User: The target is a WXG100 family type VII secretion target from Actinoallomurus.

Target sequence: MTELQGVQIDNTTVGRGLSAWDTMSSELQSMWSKAVDRVRALNEEAPWGDGTEGASFWSAYAANGGPEMLCAEGTRLVNEIVNVGPTLRTSVQNITSTDHSLTQTINNNMSV

Starting minibinder: MVEEIVEKLRDRLRALREALDKALSNVDDPELRKLYYKYGFSDLREVLDEIEEKLEKMLKFAREIDEIEEEE

Folding the sequences together gives this model.
């Protein structure tokens, strides 16, 4: 499966890879969104309190933008992972167009 | 190259996980730390771990596509 010659590229296998990308990306988006909802609910409850221990936790937790920055960065990251799908499809289309042309030439010459 | 895009996303994911772990490691109270795991951080950490696992598979696929495209 790691041999990448024109006649060895299988459209079904590449198509499955593209579909798997989209499925995984969608799953990651859903899992992240659910985790963000739980973190936001937790933050509204302020379970760490206002005492010395709570203030210490909040200080560390809020470092570098705090829980909202973590949630936003993760959401942005997952959205970017989803957006790789179209880029991969373009690369596959370029390869498939080139491979189809090369495959026709090879098959004609080799009578396989 | 798609591989480079995905590698950068993986690096950002690892940085995000490390920021989360550092936030938890600064809490001296073990009971408060347990509470925080219960209500949010364990879910975020588990999701980040799963994202990284899937992203490694996706990176391998992206690498294979880039290699074919480079051969022209």
């Amino acid at each position: 499966m790691t041999e990448l010659q024109g006649v060895q590229i299988d459209n079904t296998t590449v198509g499955r890879g593209l579909s798997a990308w989209d499925t995984m990306s969608s799953e990651l988006q859903s899992m992240w969104s659910k985790a963000v909802d739980r973190v936001r609910a937790l933050n509204e409850e302020a379970p760490w309190g206002d005492g010395t221990e709570g203030a210490s936790f909040w200080s560390a937790y809020a470092a570098n933008g705090g829980p909202e920055m973590l949630c936003a960065e993760g959401t942005r990251l997952v959205n970017e992972i989803v957006n790789v799908g179209p880029t991969l499809r373009t690369s596959v289309q370029n390869i498939t167009s080139t491979d189809h042309s090369l495959t026709q030439t090879i098959n004609n010459n080799m009578s396989v | 190259m798609v591989e480079e895009i995905v590698e950068k996303l993986r690096d950002r994911l690892r940085a995000l996980r490390e920021a989360l772990d550092k936030a938890l490691s600064n809490v001296d109270d073990p009971e408060l730390r347990k509470l925080y795991y219960k209500y949010g951080f364990s879910d975020l950490r588990e999701v980040l771990d799963e994202i990284e696992e899937k992203l490694e598979k996706m990176l391998k696929f992206a690498r294979e596509i880039d290699e074919i495209e480079e051969e022209e």

Reply: All structures and binding changes discussed here come from calculation, not experiment.

User: What does histidine in place of Ala23 do? That alanine, in the binder's first helix, has no lasting contact with the target.

Reply: Predicted affinity rises, and this variant becomes the current lead. His23 hydrogen-bonds to the backbone of target Tyr61 and rests against Ala63. The longer, polar side chain probably bridges a gap that alanine cannot.

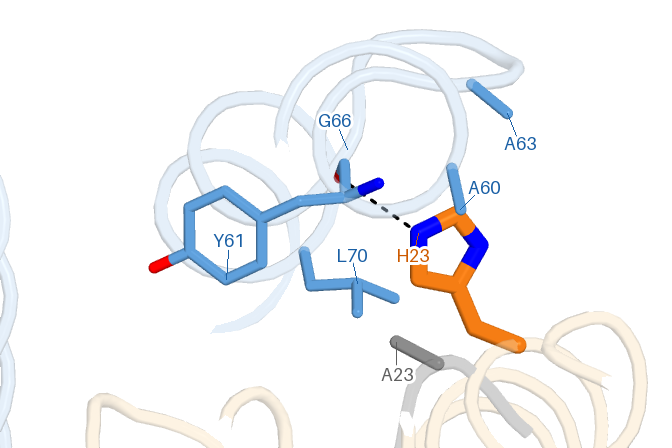
Histidine in place of Ala23 near target Tyr61 and Ala63, with the old side chain gray, the new one orange and target residues blue. The close-ups each come from a single predicted structure, whose polar contacts are dashed; the text goes by what most predictions agree on, which may be fewer bonds.

User: What about threonine in place of His23, tyrosine in place of Leu32 and methionine in place of Leu44? Leu32 touches target Phe57, while Leu44 meets target Trp32, Ala35, Val39 and Cys71.

Reply: The calculation disfavors this variant. Thr23 only grazes the target, Tyr32 keeps Phe57, and Met44 loses Ala35 and Cys71. Losing the histidine's hydrogen bond is a plausible cause, though the changes cannot be separated.

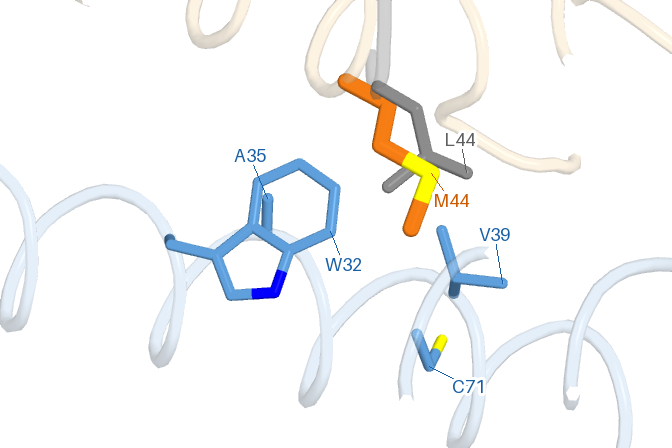
Methionine in place of Leu44, with target Trp32, Ala35, Val39 and Cys71.

User: And methionine in place of Tyr36, in helix 2? The tyrosine lies against target Phe57, Ala60 and Tyr61, hydrogen-bonding to the backbone of the latter two.

Reply: Predicted binding is essentially unchanged, so the lead stays. Met36 gives up those bonds but still touches Phe57 and Tyr61, suggesting that nonpolar contact matters more here than the hydroxyl.

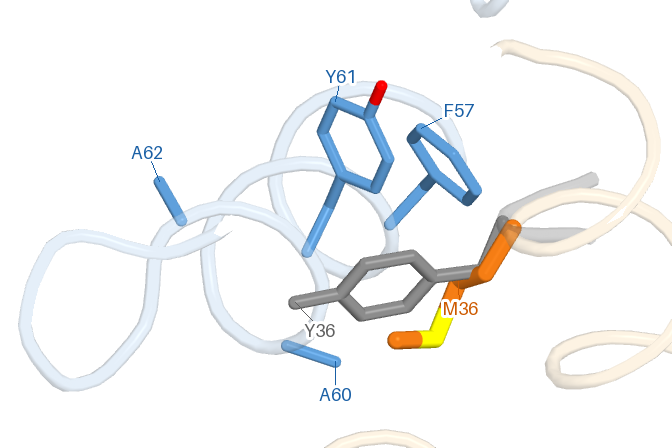
Methionine in place of Tyr36, with target Phe57, Ala60 and Tyr61.

User: Take phenylalanine in place of Tyr39, glutamate in place of Lys54 and methionine in place of Glu72. On the target, the loop residue Tyr39 touches Leu42 and Pro47, Lys54 pairs with Glu27 beside Leu28, and Glu72 meets Val7 and Ile95 near Asp99.

Reply: The variant is level with the lead by the score and is not kept. Phe39 retains Leu42, Glu54 trades the salt bridge for contact with target Met24, and Met72 touches target Ile95 and Thr98. Relief of the repulsion from Asp99 may offset the losses.

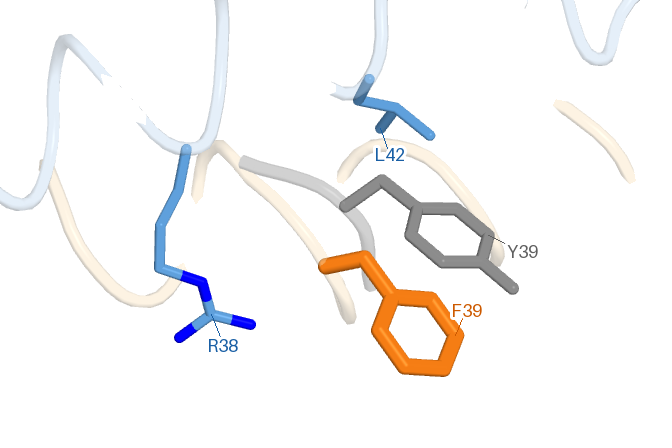
Phenylalanine in place of Tyr39, with target Arg38 and Leu42 and the old binder overlaid on the new pose.

User: How about methionine in place of Leu35, glutamine in place of Glu50 and valine in place of Leu59? Leu35 touches target Phe57, Glu50 touches target Met31, and Leu59 has no regular partner.

Reply: Predicted affinity falls. Met35 adds target Trp48 and the other two positions look as before, so contacts do not explain it. Valine's poor helix-forming tendency could weaken helix 3.

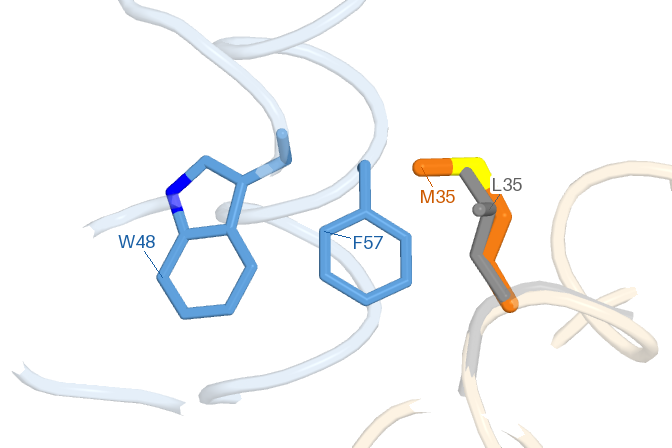
Methionine in place of Leu35, with target Trp48 and Phe57.

User: Consider leucine in place of Ile5, isoleucine in place of Phe61 and leucine in place of Glu69. On the target, Ile5 brushes Val84, Phe61 covers Gly17, Leu18 and Leu88, and Glu69 meets Ile95.

Reply: This combination is inferior by the score. Leu5 settles against Val84 and Leu69 adds target Ser91 and Val92, but Ile61 keeps only Gly17. Binder Ile68 also loses Ile95. Those losses may outweigh the gains, although no single change is isolated.

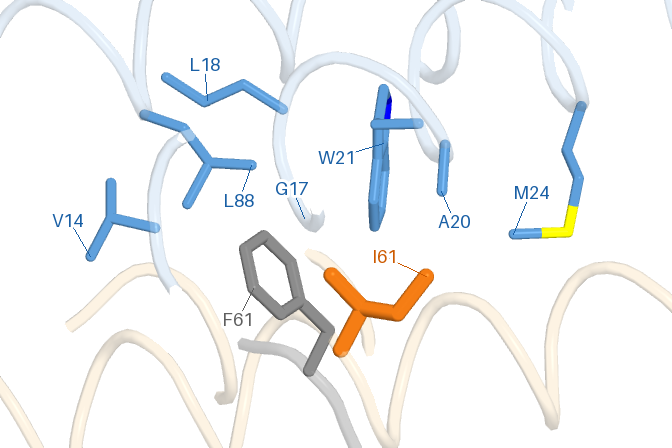
Isoleucine in place of Phe61, with target Gly17, Leu18, Trp21 and Leu88.

User: What happens with methionine in place of Leu9, leucine in place of Tyr36 and serine in place of Met58? Leu9 sits against target Leu77, Glu80 and Ile81. Tyr36 has its contacts and bonds around target Tyr61, and Met58 spans target Trp21, Met24, Ser25 and Ile81.

Reply: Together they are predicted to diminish binding. Met9 adds target Val84 and Leu36 holds Phe57 and Tyr61, but Ser58 reaches only Trp21. A small polar residue probably leaves that largely nonpolar pocket underfilled.

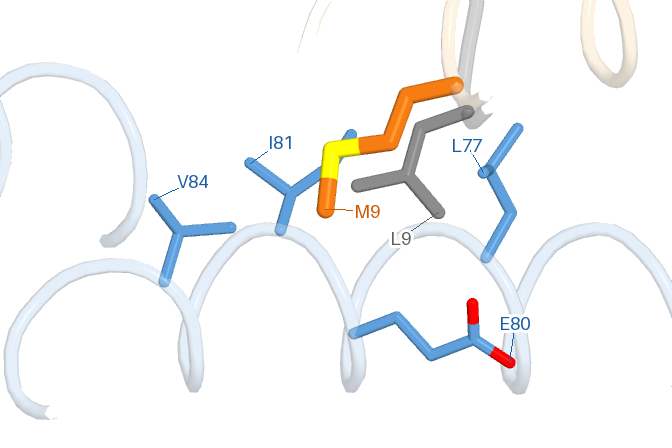
Methionine in place of Leu9, with target Leu77, Glu80, Ile81 and Val84.

User: And leucine in place of Phe41, glutamine in place of Glu50 and aspartate in place of Glu72? Phe41, in helix 3, touches target Tyr61, Pro67 and Leu70. Glu50 lies by target Met31, and Glu72 by target Val7, Ile95 and Asp99.

Reply: The calculation shows no real preference, and the lead stands. Leu41 meets target Val39 and Tyr61, Gln50 keeps Met31, and Asp72 falls out of contact. The binder's last residue seems dispensable as an anchor.

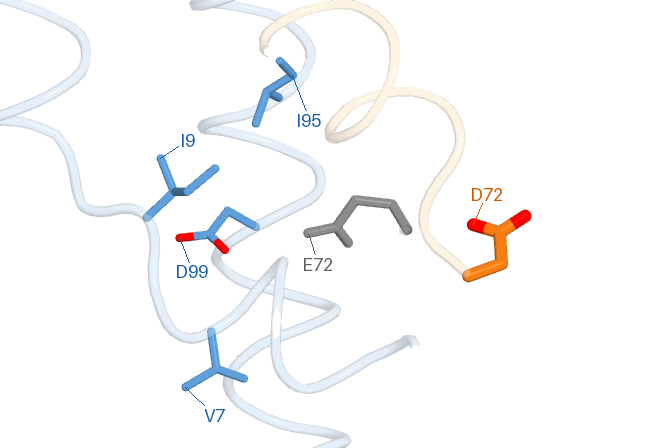
Aspartate in place of Glu72, with target Val7, Ile95 and Asp99.

User: What about just lysine in place of Arg12? The arginine lies along target Leu77 and forms a salt bridge with target Glu80.

Reply: This change is disfavored by the calculation. Lys12 keeps the salt bridge but leaves Leu77 and sits near the positively charged target Arg76. Charge alone seems insufficient, and arginine's longer reach and broad, flat tip may fit this site better.

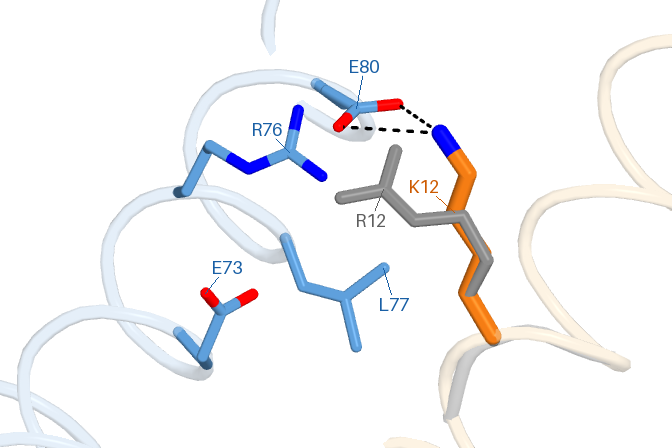
Lysine in place of Arg12, with target Glu73, Arg76, Leu77 and Glu80.

User: Suppose we have asparagine in place of Leu13, serine in place of Tyr39 and alanine in place of Glu64. Leu13 touches target Leu77, Tyr39 touches target Leu42 and Pro47, and Glu64 has no consistent partner.

Reply: The variant is superior by the score and becomes the current lead. Asn13 keeps Leu77, Ser39 moves to target Tyr61, and Ala64 remains out of contact. Binder Tyr36 loses its hydrogen bonds and binder Lys54 its salt bridge, so the contacts leave the gain unexplained.

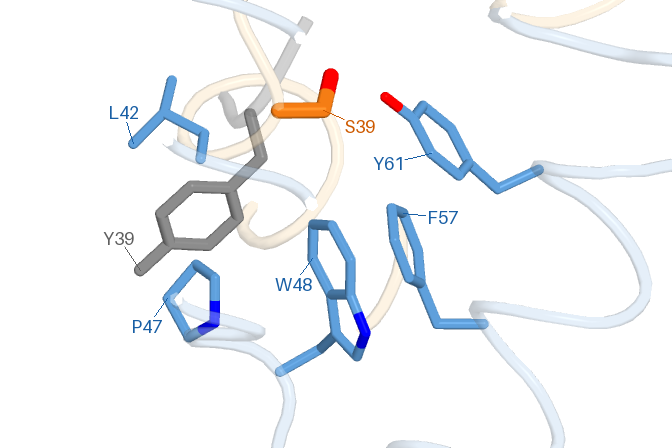
Serine in place of Tyr39, with target Leu42, Pro47 and Tyr61.

User: On that lead, what of arginine in place of Leu9, lysine in place of Arg12 and phenylalanine in place of Tyr36? Leu9 meets target Leu77, Glu80 and Ile81. Arg12 pairs with target Glu73 and Glu80, and Tyr36 touches target Phe57 and Tyr61.

Reply: Predicted affinity falls. Arg9 keeps the leucine's partners and adds a salt bridge to Glu80, but Lys12 loses Glu73 and Phe36 loses Tyr61. Lysine at 12 is disfavored on its own, so it likely contributes.

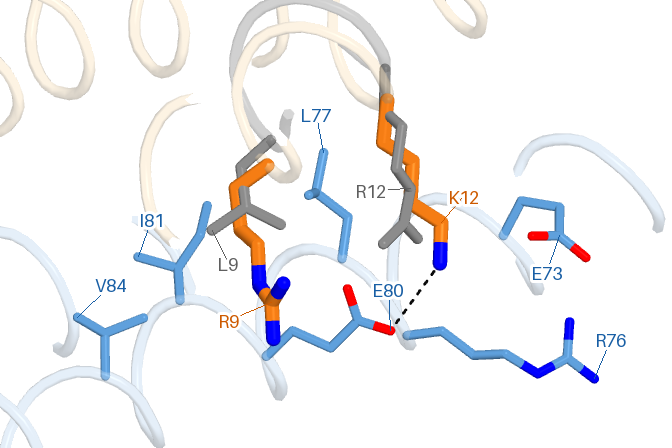
Arginine in place of Leu9 and lysine in place of Arg12, with target Glu73, Leu77, Glu80 and Ile81.

User: And valine in place of Leu44, which nestles against target Trp32, Ala35 and Val39?

Reply: Predicted binding holds steady, and the lead is retained. Val44 loses Val39 but keeps Trp32 and Ala35, which apparently suffices for a smaller nonpolar side chain.

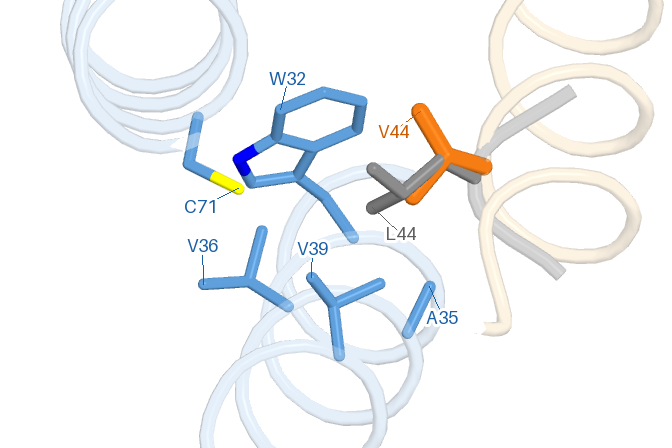
Valine in place of Leu44, with target Trp32, Ala35 and Val39.

User: How about valine in place of Leu16, leucine in place of Glu67 and aspartate in place of Ile68? Leu16 touches target Leu70 and Glu73, Glu67 has no stable contact, and Ile68 meets target Val7, Ile9 and Ile95.

Reply: These changes are predicted to diminish binding. Val16 loses Leu70, Leu67 finds no partner, and Asp68 merely skims Val7. Shortening one nonpolar side chain and putting a charge by a nonpolar patch could both be costly.

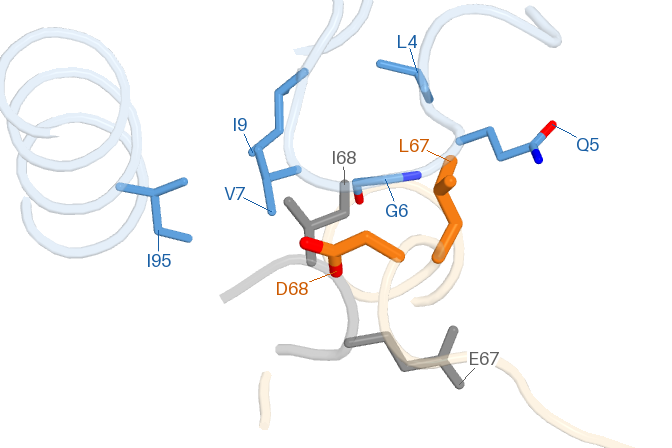
Aspartate in place of Ile68 and leucine in place of Glu67, with target Val7, Ile9 and Ile95.

User: Take tyrosine in place of Lys38, tryptophan in place of Lys54 and leucine in place of Met58. On the target, Lys38 touches Pro47, Lys54 touches Met24 and Leu28, and Met58 spans Trp21, Met24, Ser25 and Ile81.

Reply: The result is inferior by the score. Tyr38 only brushes target Leu42, and Trp54 trades Leu28 for Trp21. Leu58 touches Trp21 and target Val84 but loses methionine's other partners. As with serine, the replacement at 58 may fill the pocket less well than a long, flexible chain.

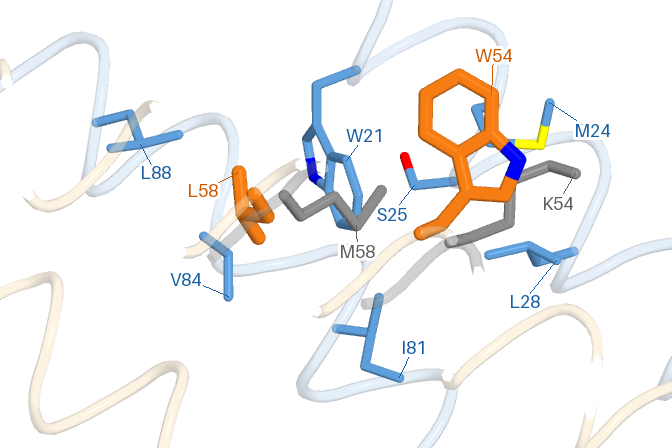
Leucine in place of Met58 and tryptophan in place of Lys54, with target Trp21, Met24, Leu28 and Ile81.

User: What about methionine in place of Tyr36, tyrosine in place of Ser39 and leucine in place of Phe41? All three old residues touch target Tyr61. Tyr36 also meets target Phe57, and Phe41 target Pro67 and Leu70.

Reply: This variant is predicted to boost binding and becomes the current lead. The restored Tyr39 now reaches target Leu42, Pro47, Trp48 and Phe57, and its backbone hydrogen-bonds to Tyr61. Met36 adds target Ala60, Leu41 keeps only Pro67, and binder Leu44 gains target Leu70 and Cys71. Earlier variants with Met36 or Leu41 are neutral, so the gain may be cooperative, with slimmer neighbors making room for the tyrosine.

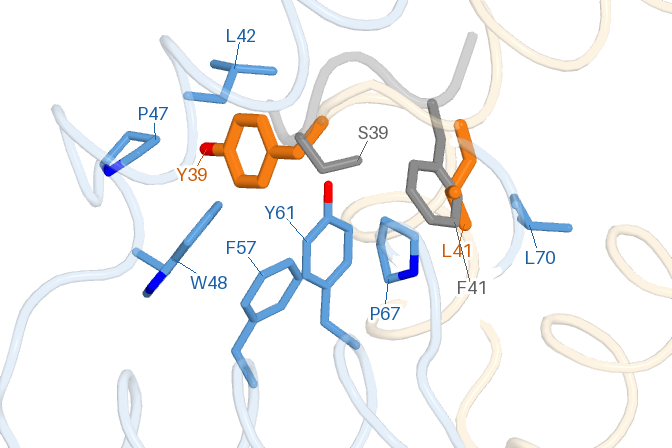
Tyrosine in place of Ser39 and leucine in place of Phe41, with target Leu42, Pro47, Trp48, Phe57, Tyr61 and Pro67.

User: And glutamate in place of Lys38, isoleucine in place of Phe61 and phenylalanine in place of Ile68? Lys38 now has no lasting contact, Phe61 covers target Gly17, Leu18 and Leu88, and Ile68 touches target Ile95.

Reply: Predicted affinity is about the same, so the lead stays. Glu38 makes no contact either. Ile61 touches target Gly17 and Trp21, while Phe68 keeps Ile95 and adds target Ile9 and Val14. The larger residue at 68 may compensate for the smaller one at 61.

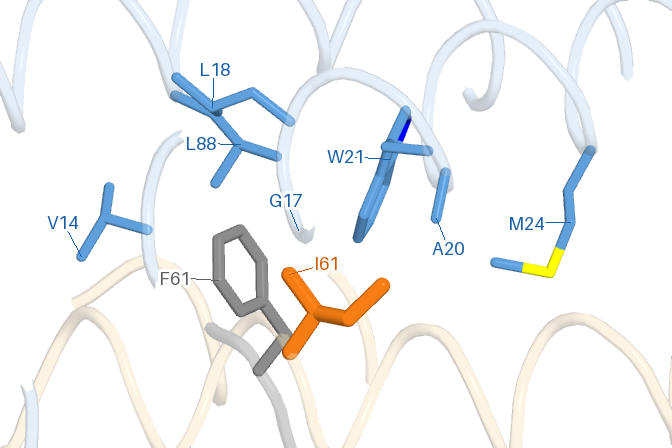
Isoleucine in place of Phe61, with target Gly17, Leu18, Trp21 and Leu88.

User: Which design is best overall?

Reply: The current lead, which carries Asn13, His23, Met36, Leu41 and Ala64, with the original Tyr39 restored. It is far superior to the start by the score, and its interface is predicted with confidence.

Final sequence: MVEEIVEKLRDRNRALREALDKHLSNVDDPELRKLMYKYGLSDLREVLDEIEEKLEKMLKFARAIDEIEEEE

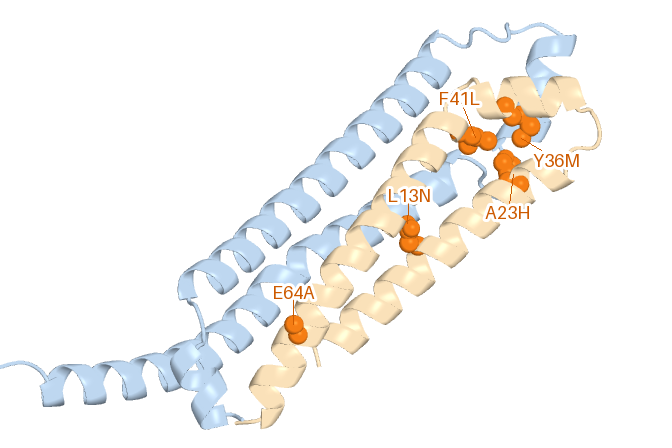
The final complex, with the target pale blue, the binder pale orange and side chains that differ from the start as orange spheres.

User: What does this target want from a binder?

Reply: The predictions favor a long, mostly nonpolar face with a few polar anchors. In helix 1, Leu9 and Leu16 cover target Leu77, Ile81 and Leu70, Arg12 pairs with target Glu80, and His23 bonds to the backbone of target Tyr61. The two polar choices are each supported by a single-change variant.

Around target Phe57 and Tyr61, the favored arrangement is an aromatic Tyr39 flanked by nonpolar Met36 and Leu41. Along helix 3, leucine or valine at 44 suits target Trp32, Met58 fills the pocket by target Trp21 and Ile81, and large nonpolar residues at 61 and 68 cover target Leu88 and Ile95.

The calculations argue against lysine at 12. Less certainly, since these come with other changes, they argue against threonine at 23, valine at 16, serine or leucine at 58, and aspartate at 68. Added contacts alone do not guarantee a predicted gain.